# Designing a minibinder against a bacterial demethylase

The target is a bacterial demethylase, or possibly one domain of it: MIEKFKTKVGWTVYKIPAIKTTLWGGFGICDHCNSSTDFGYLIPVLNHYCCEKCFRDWEKTARFYPEDLEVENKRIKYYENILNIIEKRGKE

The starting binder is: QRYREPRSPLLRRLRDRMREIVLIIIQIGSLEEAEEMGRDVLSEISDPKLYERVRISLEYLYEIFRAQ

In silico complex, binder last:
Amino acid sequence: MIEKFKTKVGWTVYKIPAIKTTLWGGFGICDHCNSSTDFGYLIPVLNHYCCEKCFRDWEKTARFYPEDLEVENKRIKYYENILNIIEKRGKE
Amino acid sequence: QRYREPRSPLLRRLRDRMREIVLIIIQIGSLEEAEEMGRDVLSEISDPKLYERVRISLEYLYEIFRAQ
Repeated sequence: MIEKFKTKVGWTVYKIPAIKTTLWGGFGICDHCNSSTDFGYLIPVLNHYCCEKCFRDWEKTARFYPEDLEVENKRIKYYENILNIIEKRGKE
Repeated sequence: QRYREPRSPLLRRLRDRMREIVLIIIQIGSLEEAEEMGRDVLSEISDPKLYERVRISLEYLYEIFRAQ
């Protein structure tokens, strides 16, 4: 259900069902255009959830800034820590 | 700018409140406190569509906890 991938310029993105954004405070509404979605794109370097259109628009003009990798990595760790905790609870 | 900011102050505040509820469930494990905060969050929302989206997200969180 959650697909982790990298953009052409090197940013990590998660394609995610709207309902699962709840784990990080979301409710499936695009942070850029406020549209309601069934799925979207969680972008760690931005800390944003985007619909398909806004993600594609961002991807077209996104540039890679190596100095922002630290911020991206911190957010990836945060997102995946929450996922690990929830999966561990579900097994118990 | 380099990165676009979310435009809605209400949505930003609601996101922060939802994160607090996630932390209560993970750290404290109190479904009762999470449900109380969830009712408070819903009471701030007058737009029926936004209300329903947030309500659905809250029920998802509660079901995760109940499945323990």

All the structures and binding outcomes here come from computation, and none has been measured.

## The binder's two contact helices and its leading loop

Which direction does predicted binding move when the first round makes the substitutions I26M and L50F? Nowhere much, so the starting design remains the parent sequence. In the binder's helix 1, I26 rests against target I82 and I85, and its backbone hydrogen-bonds to target R89. Methionine keeps only the I85 contact. In helix 3, L50 lies against target F27, whereas phenylalanine merely grazes F27 and I29. Both positions stay hydrophobic, which may be why the pair is tolerated.

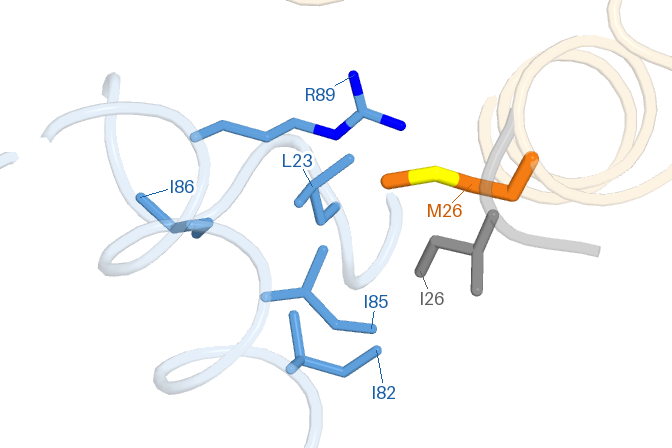
I26M beside target I82, I85 and R89, with the old side chain in gray, the new one in orange and target residues in blue. Only one of the repeated predictions is pictured each time, with dashes for its possible hydrogen bonds; the text counts only contacts that most of the models share.

After L14S in helix 1, is the binder expected to attach better than before? No, less well. Both leucine and serine reach target F27, but a small polar side chain offers an aromatic ring much less nonpolar surface. Binder L50 also loses its contact with that ring. Poorer burial of F27 is a plausible cause, as is weaker packing within the binder, and leucine stays.

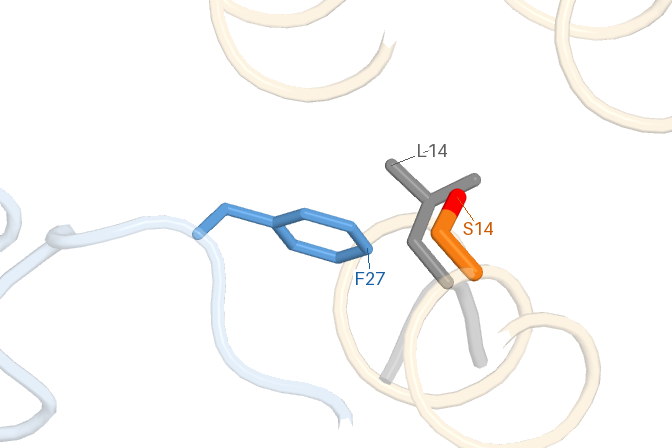
L14S next to target F27.

Is the modelled binding of the R53A variant stronger or weaker? Neither; it is about equal. From helix 3, R53 hydrogen-bonds to target S36 and to the backbone of F27, G28 and T37. Alanine gives all of this up and simply touches target I29. Perhaps those bonds only repay the cost of stripping water from a flexible, charged side chain. The parent sequence keeps its arginine.

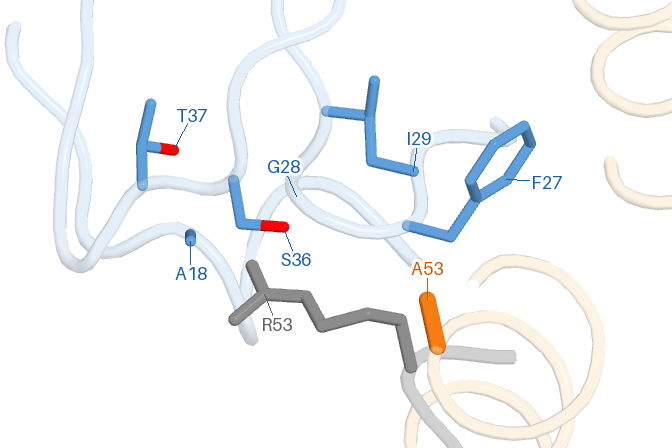
R53A among target F27, G28, I29, S36 and T37.

Where does E5P take the predicted binding? It stays flat, and the substitution is not kept. Position 5 lies in the binder's leading loop, where glutamate and proline alike only brush target H48. Proline removes a charge and restricts the backbone, but neither seems to matter at such a marginal contact.

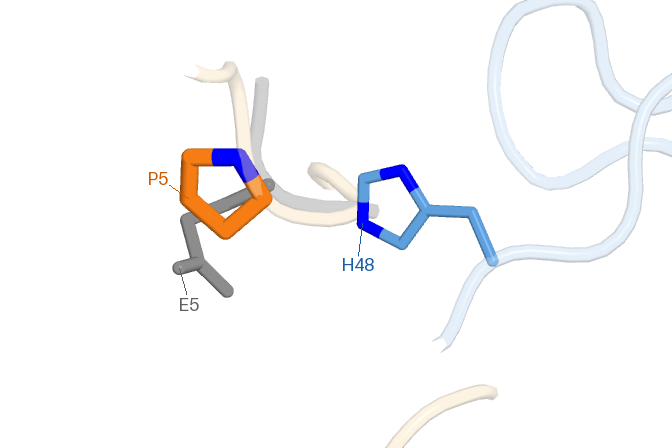
E5P near target H48.

## Around the target's I19–W24 helix

With R19K and S57Q together, does the model have the binder attaching better? No, it attaches less well, and both are dropped. Binder R19 leans on target W24 and hydrogen-bonds to its backbone; lysine keeps the contact without the bond. In helix 3, glutamine preserves serine's hydrogen bond to target T22 and its contact with F27, and adds I19. The lost bond could matter, or glutamine could fit awkwardly, but this round cannot separate them.

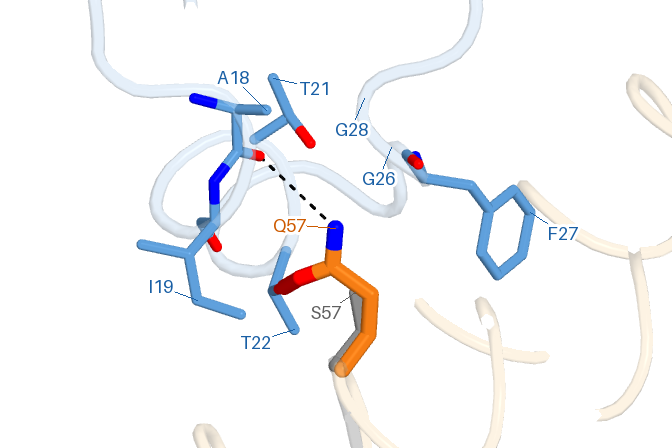
S57Q facing target I19, T22 and F27.

Which word suits the predicted binding of I56Y, stronger or weaker? Neither fits, so the parent sequence stands. Isoleucine at this helix 3 position hardly reaches target I19, while the longer tyrosine settles against it. Meanwhile, binder Y3 loses its contact with target L46. Extra surface against I19 does not necessarily bring a gain.

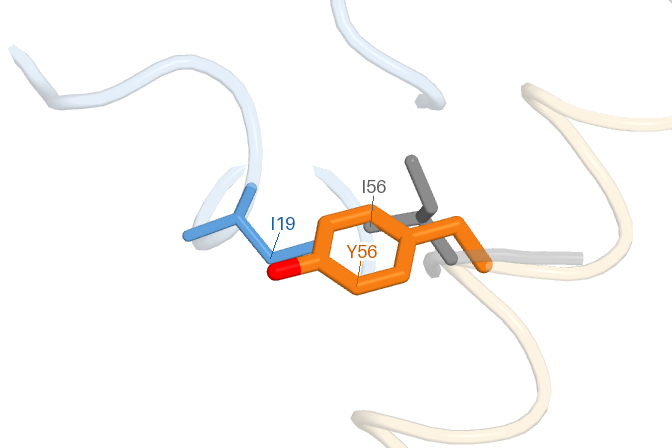
I56Y alongside target I19.

Which way does computed binding go with I26Y and Q68I? Downward, and neither is kept. Tyrosine at 26 adds target I86 to the I82 and I85 contacts, but the backbone hydrogen bond to R89 disappears. At the binder's tip, isoleucine lies against target R89 much as glutamine does. The bond is a poor explanation, since the I26M variant loses it without penalty. The ring may be too bulky, or the hydrophobic tip unfavorable.

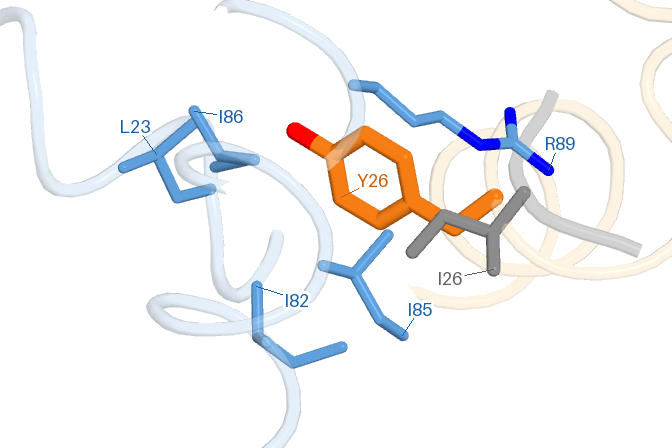
I26Y against target I82, I85, I86 and R89.

Does Y60E leave the binder better attached in the prediction? No, it is less well attached. The tyrosine, in helix 3, spreads across target I19, K20, T22 and L23. Glutamate still touches I19 and T22 and forms a salt bridge with K20, but it lets go of L23. An exposed ion pair is probably a poor trade for a broad ring over nonpolar surface. Tyrosine is retained.

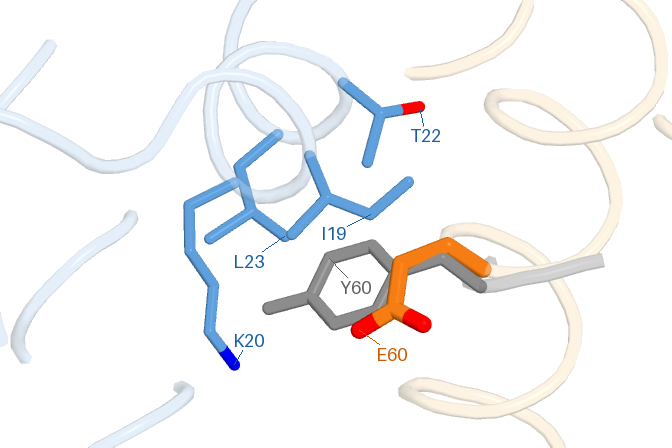
Y60E with target I19, K20, T22 and L23.

Stronger or weaker: what is predicted for S57H? Stronger, and this variant becomes the parent sequence. Serine contacts target T22 and F27 and hydrogen-bonds to T22. Histidine does all of that, extends to I19, and adds hydrogen bonds to the backbone of target G26 and F27. Binder M18 now meets T22 as well. A rigid ring with polar nitrogens seems well suited to filling the space between the target's helix and the following loop while satisfying its backbone.

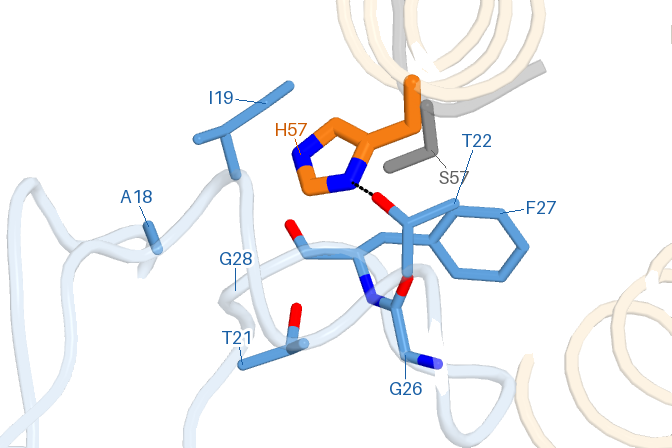
S57H between target I19, T22, G26 and F27.

## The center and margins of the interface

In which direction does R19T shift the modelled binding? In neither, so arginine stays. In the current parent sequence, binder R19 lies against target W24 but no longer hydrogen-bonds to it. The shorter threonine only skims W24, G25 and Y78. In this setting, a long side chain over the tryptophan appears to contribute little.

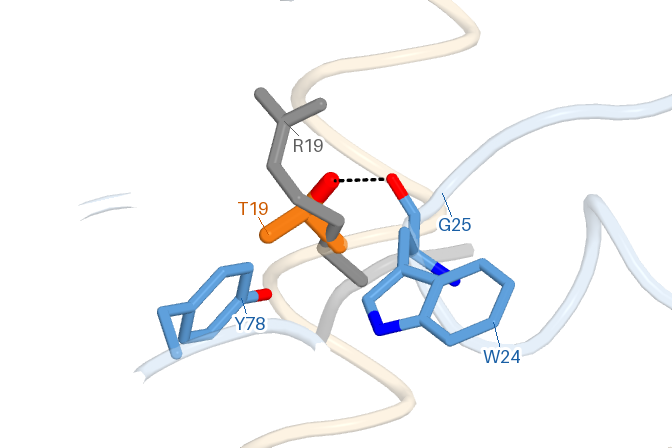
R19T near target W24, G25 and Y78.

Is attachment expected to improve with S30D and R53A? No, it worsens, and the pair is discarded. Binder position 30 sits in a loop and makes no lasting target contact as serine or aspartate. Alanine at 53 forfeits arginine's hydrogen bonds to the backbone of target F27 and T37, and scarcely reaches F27 or I29. R53A alone is neutral in the starting design, so either arginine matters more beside H57 or the aspartate acts indirectly.

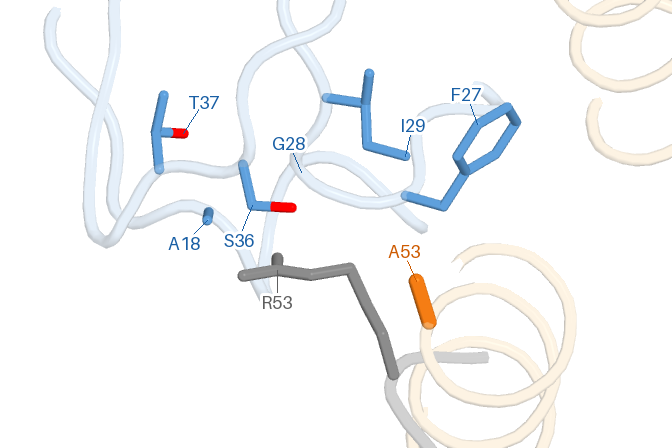
R53A beside target F27, I29, S36 and T37.

Does H57V make for stronger or weaker predicted binding? Much weaker. Valine still touches target T22 and F27, but it falls short of I19 and cannot make any of histidine's side-chain hydrogen bonds. Binder M18 also loses its contacts with T22 and F27. The site appears to need more than a small hydrophobic filler, and histidine stays.

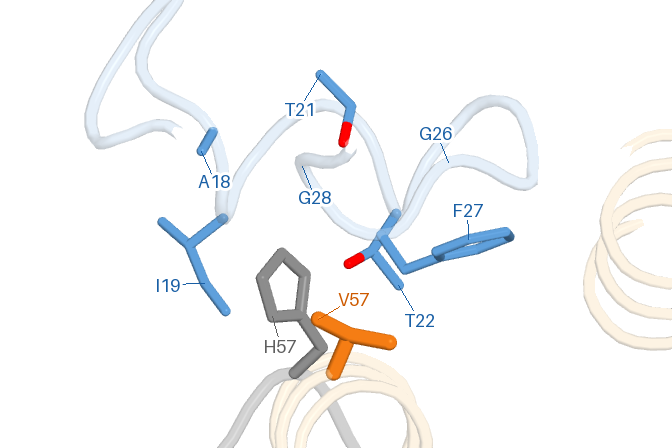
H57V among target I19, T22, G26 and F27.

Does computed binding rise or fall with F65Y? It holds about level. Near the end of helix 3, F65 makes only glancing contact with target R89, and tyrosine has no steady partner on the target. The added hydroxyl apparently finds nothing useful to do, and the parent sequence is unchanged.

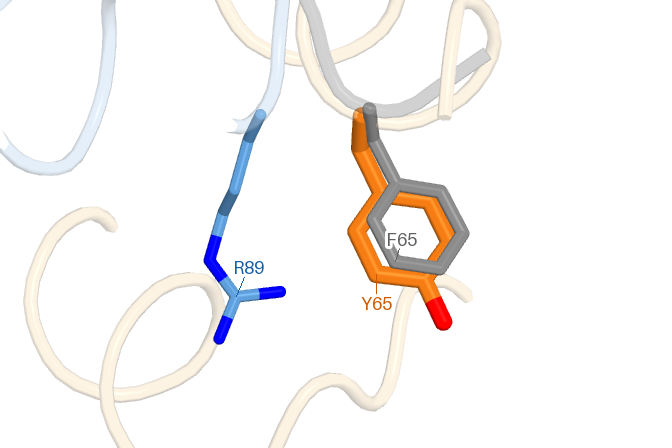
F65Y near target R89.

After Y60F, should we expect the binder to attach better? No, about as before, so tyrosine remains. In this parent sequence, Y60 covers target I19 and T22; phenylalanine covers both and also touches K20. Set beside the loss with glutamate, this suggests that the ring does the work and the hydroxyl is dispensable.

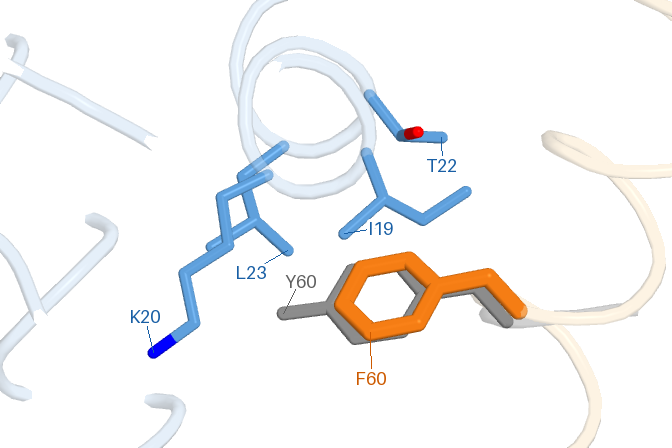
Y60F over target I19, K20 and T22.

Which describes the prediction for I25E with H57Q, stronger or weaker? Weaker by a wide margin, and both are rejected. Binder position 25 only grazes target R89 with either side chain, so no salt bridge appears. Glutamine at 57 keeps the contacts with target I19, T22 and F27. It hydrogen-bonds to T21, T22 and the backbone of A18 and G26, though not to F27. Plentiful bonds evidently guarantee nothing. Glutamine may lack the ring's fit, or glutamate may unsettle helix 1.

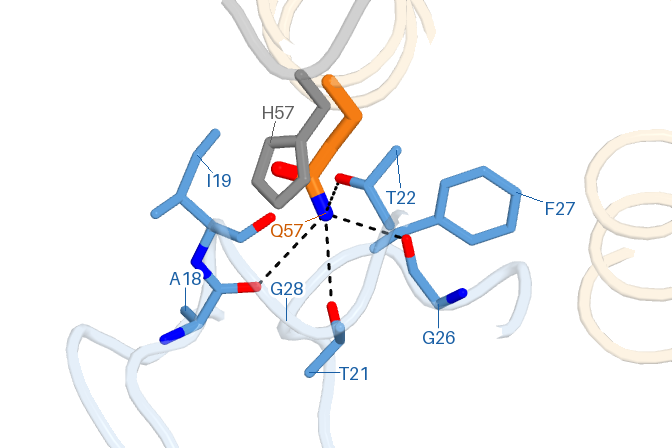
H57Q with target A18, I19, T21, T22, G26 and F27.

Which direction does predicted binding take with H57M and Q68W? Steeply downward, so the parent sequence stands. Methionine reaches target I19, T22 and F27 as histidine does, but makes none of its hydrogen bonds. Tryptophan at the binder's tip keeps glutamine's contact with target R89 and adds I86. Its share of the outcome is unknown, but the similar drop with H57V makes the loss of histidine the likelier cause.

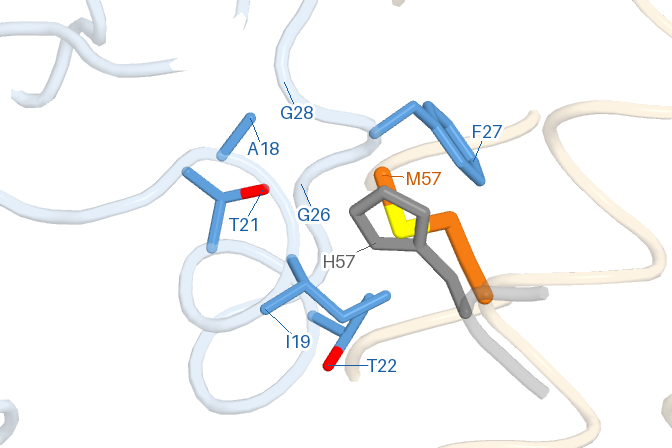
H57M facing target I19, T22, G26 and F27.

## Helix 1 along the target's G25–N34 loop

Do R15Q and E63S give a binder that is predicted to attach better? Yes, and both enter the parent sequence. Binder R15 lies against target G25 and F27 and forms a salt bridge with D31. Glutamine keeps those contacts and replaces the bridge with a hydrogen bond. Position 63, in helix 3, stays clear of the target before and after, although nearby binder F65 now settles against target I86 and R89. A neutral side chain may be cheaper to bury at 15, or serine may help indirectly; the credit belongs to the pair.

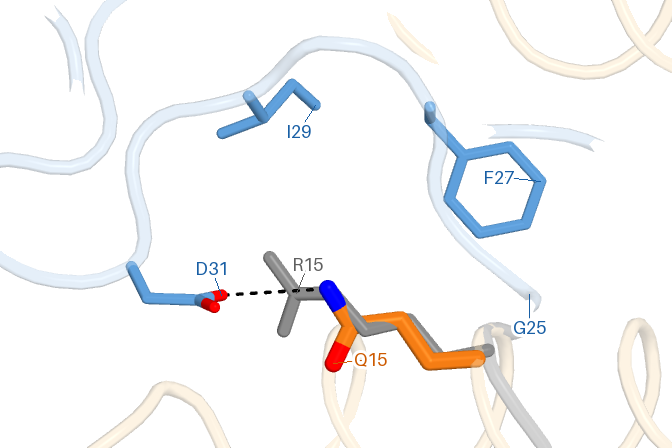
R15Q beside target G25, F27 and D31.

Is modelled binding stronger or weaker with L11Y and R19T? Weaker, and neither is adopted. Binder L11 touches target F27 and I29, while tyrosine keeps I29 and trades F27 for N34. Threonine at 19 again has only faint contact with target W24, G25 and Y78. R19T alone is neutral in the previous parent sequence, so suspicion falls on tyrosine, which may fit this spot less well than leucine, though it is never tried alone.

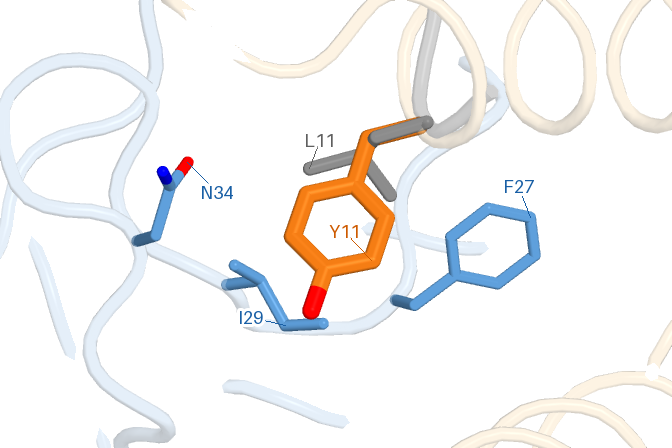
L11Y near target F27, I29 and N34.

## What this target wants from a binder

The best design carries R15Q, S57H and E63S. It is predicted to bind far better than the starting design, and its modelled interface is a confident one.

Its sequence is: QRYREPRSPLLRRLQDRMREIVLIIIQIGSLEEAEEMGRDVLSEISDPKLYERVRIHLEYLYSIFRAQ

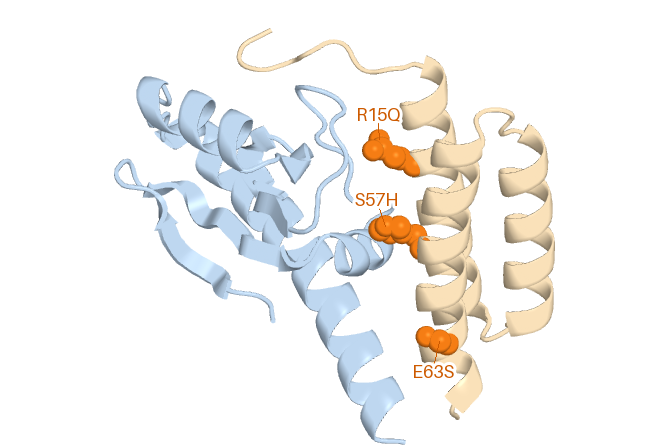
The whole final complex, with the target in pale blue, the binder in pale orange and the side chains that differ from the start as orange spheres.

Above all, the predictions favor histidine at binder position 57, where a ring can fit among target I19, T22 and F27 while hydrogen-bonding to T22 and the loop backbone. They also favor nonpolar side chains around target F27, supplied by binder L11, L14, M18 and V54, although of these only L14 is tested alone. Binder position 60 does well with an aromatic ring, tyrosine or phenylalanine, over target I19 and T22. Glutamine at 15, facing target D31, is favored in combination with serine at 63.

Binder I26, I64 and F65 cover the target helix bearing I82, I85 and I86, and none of the added bulk tried along that helix yields a predicted gain. Binder positions 5, 19, 56 and 65 tolerate the single substitutions tried, while R53 is safer kept once H57 is present.

The predictions argue against replacing H57, putting a small polar residue at 14, or exchanging the ring at 60 for a charge. On this surface, a close fit with satisfied polar groups appears to count for more than an added salt bridge or a longer list of contacts.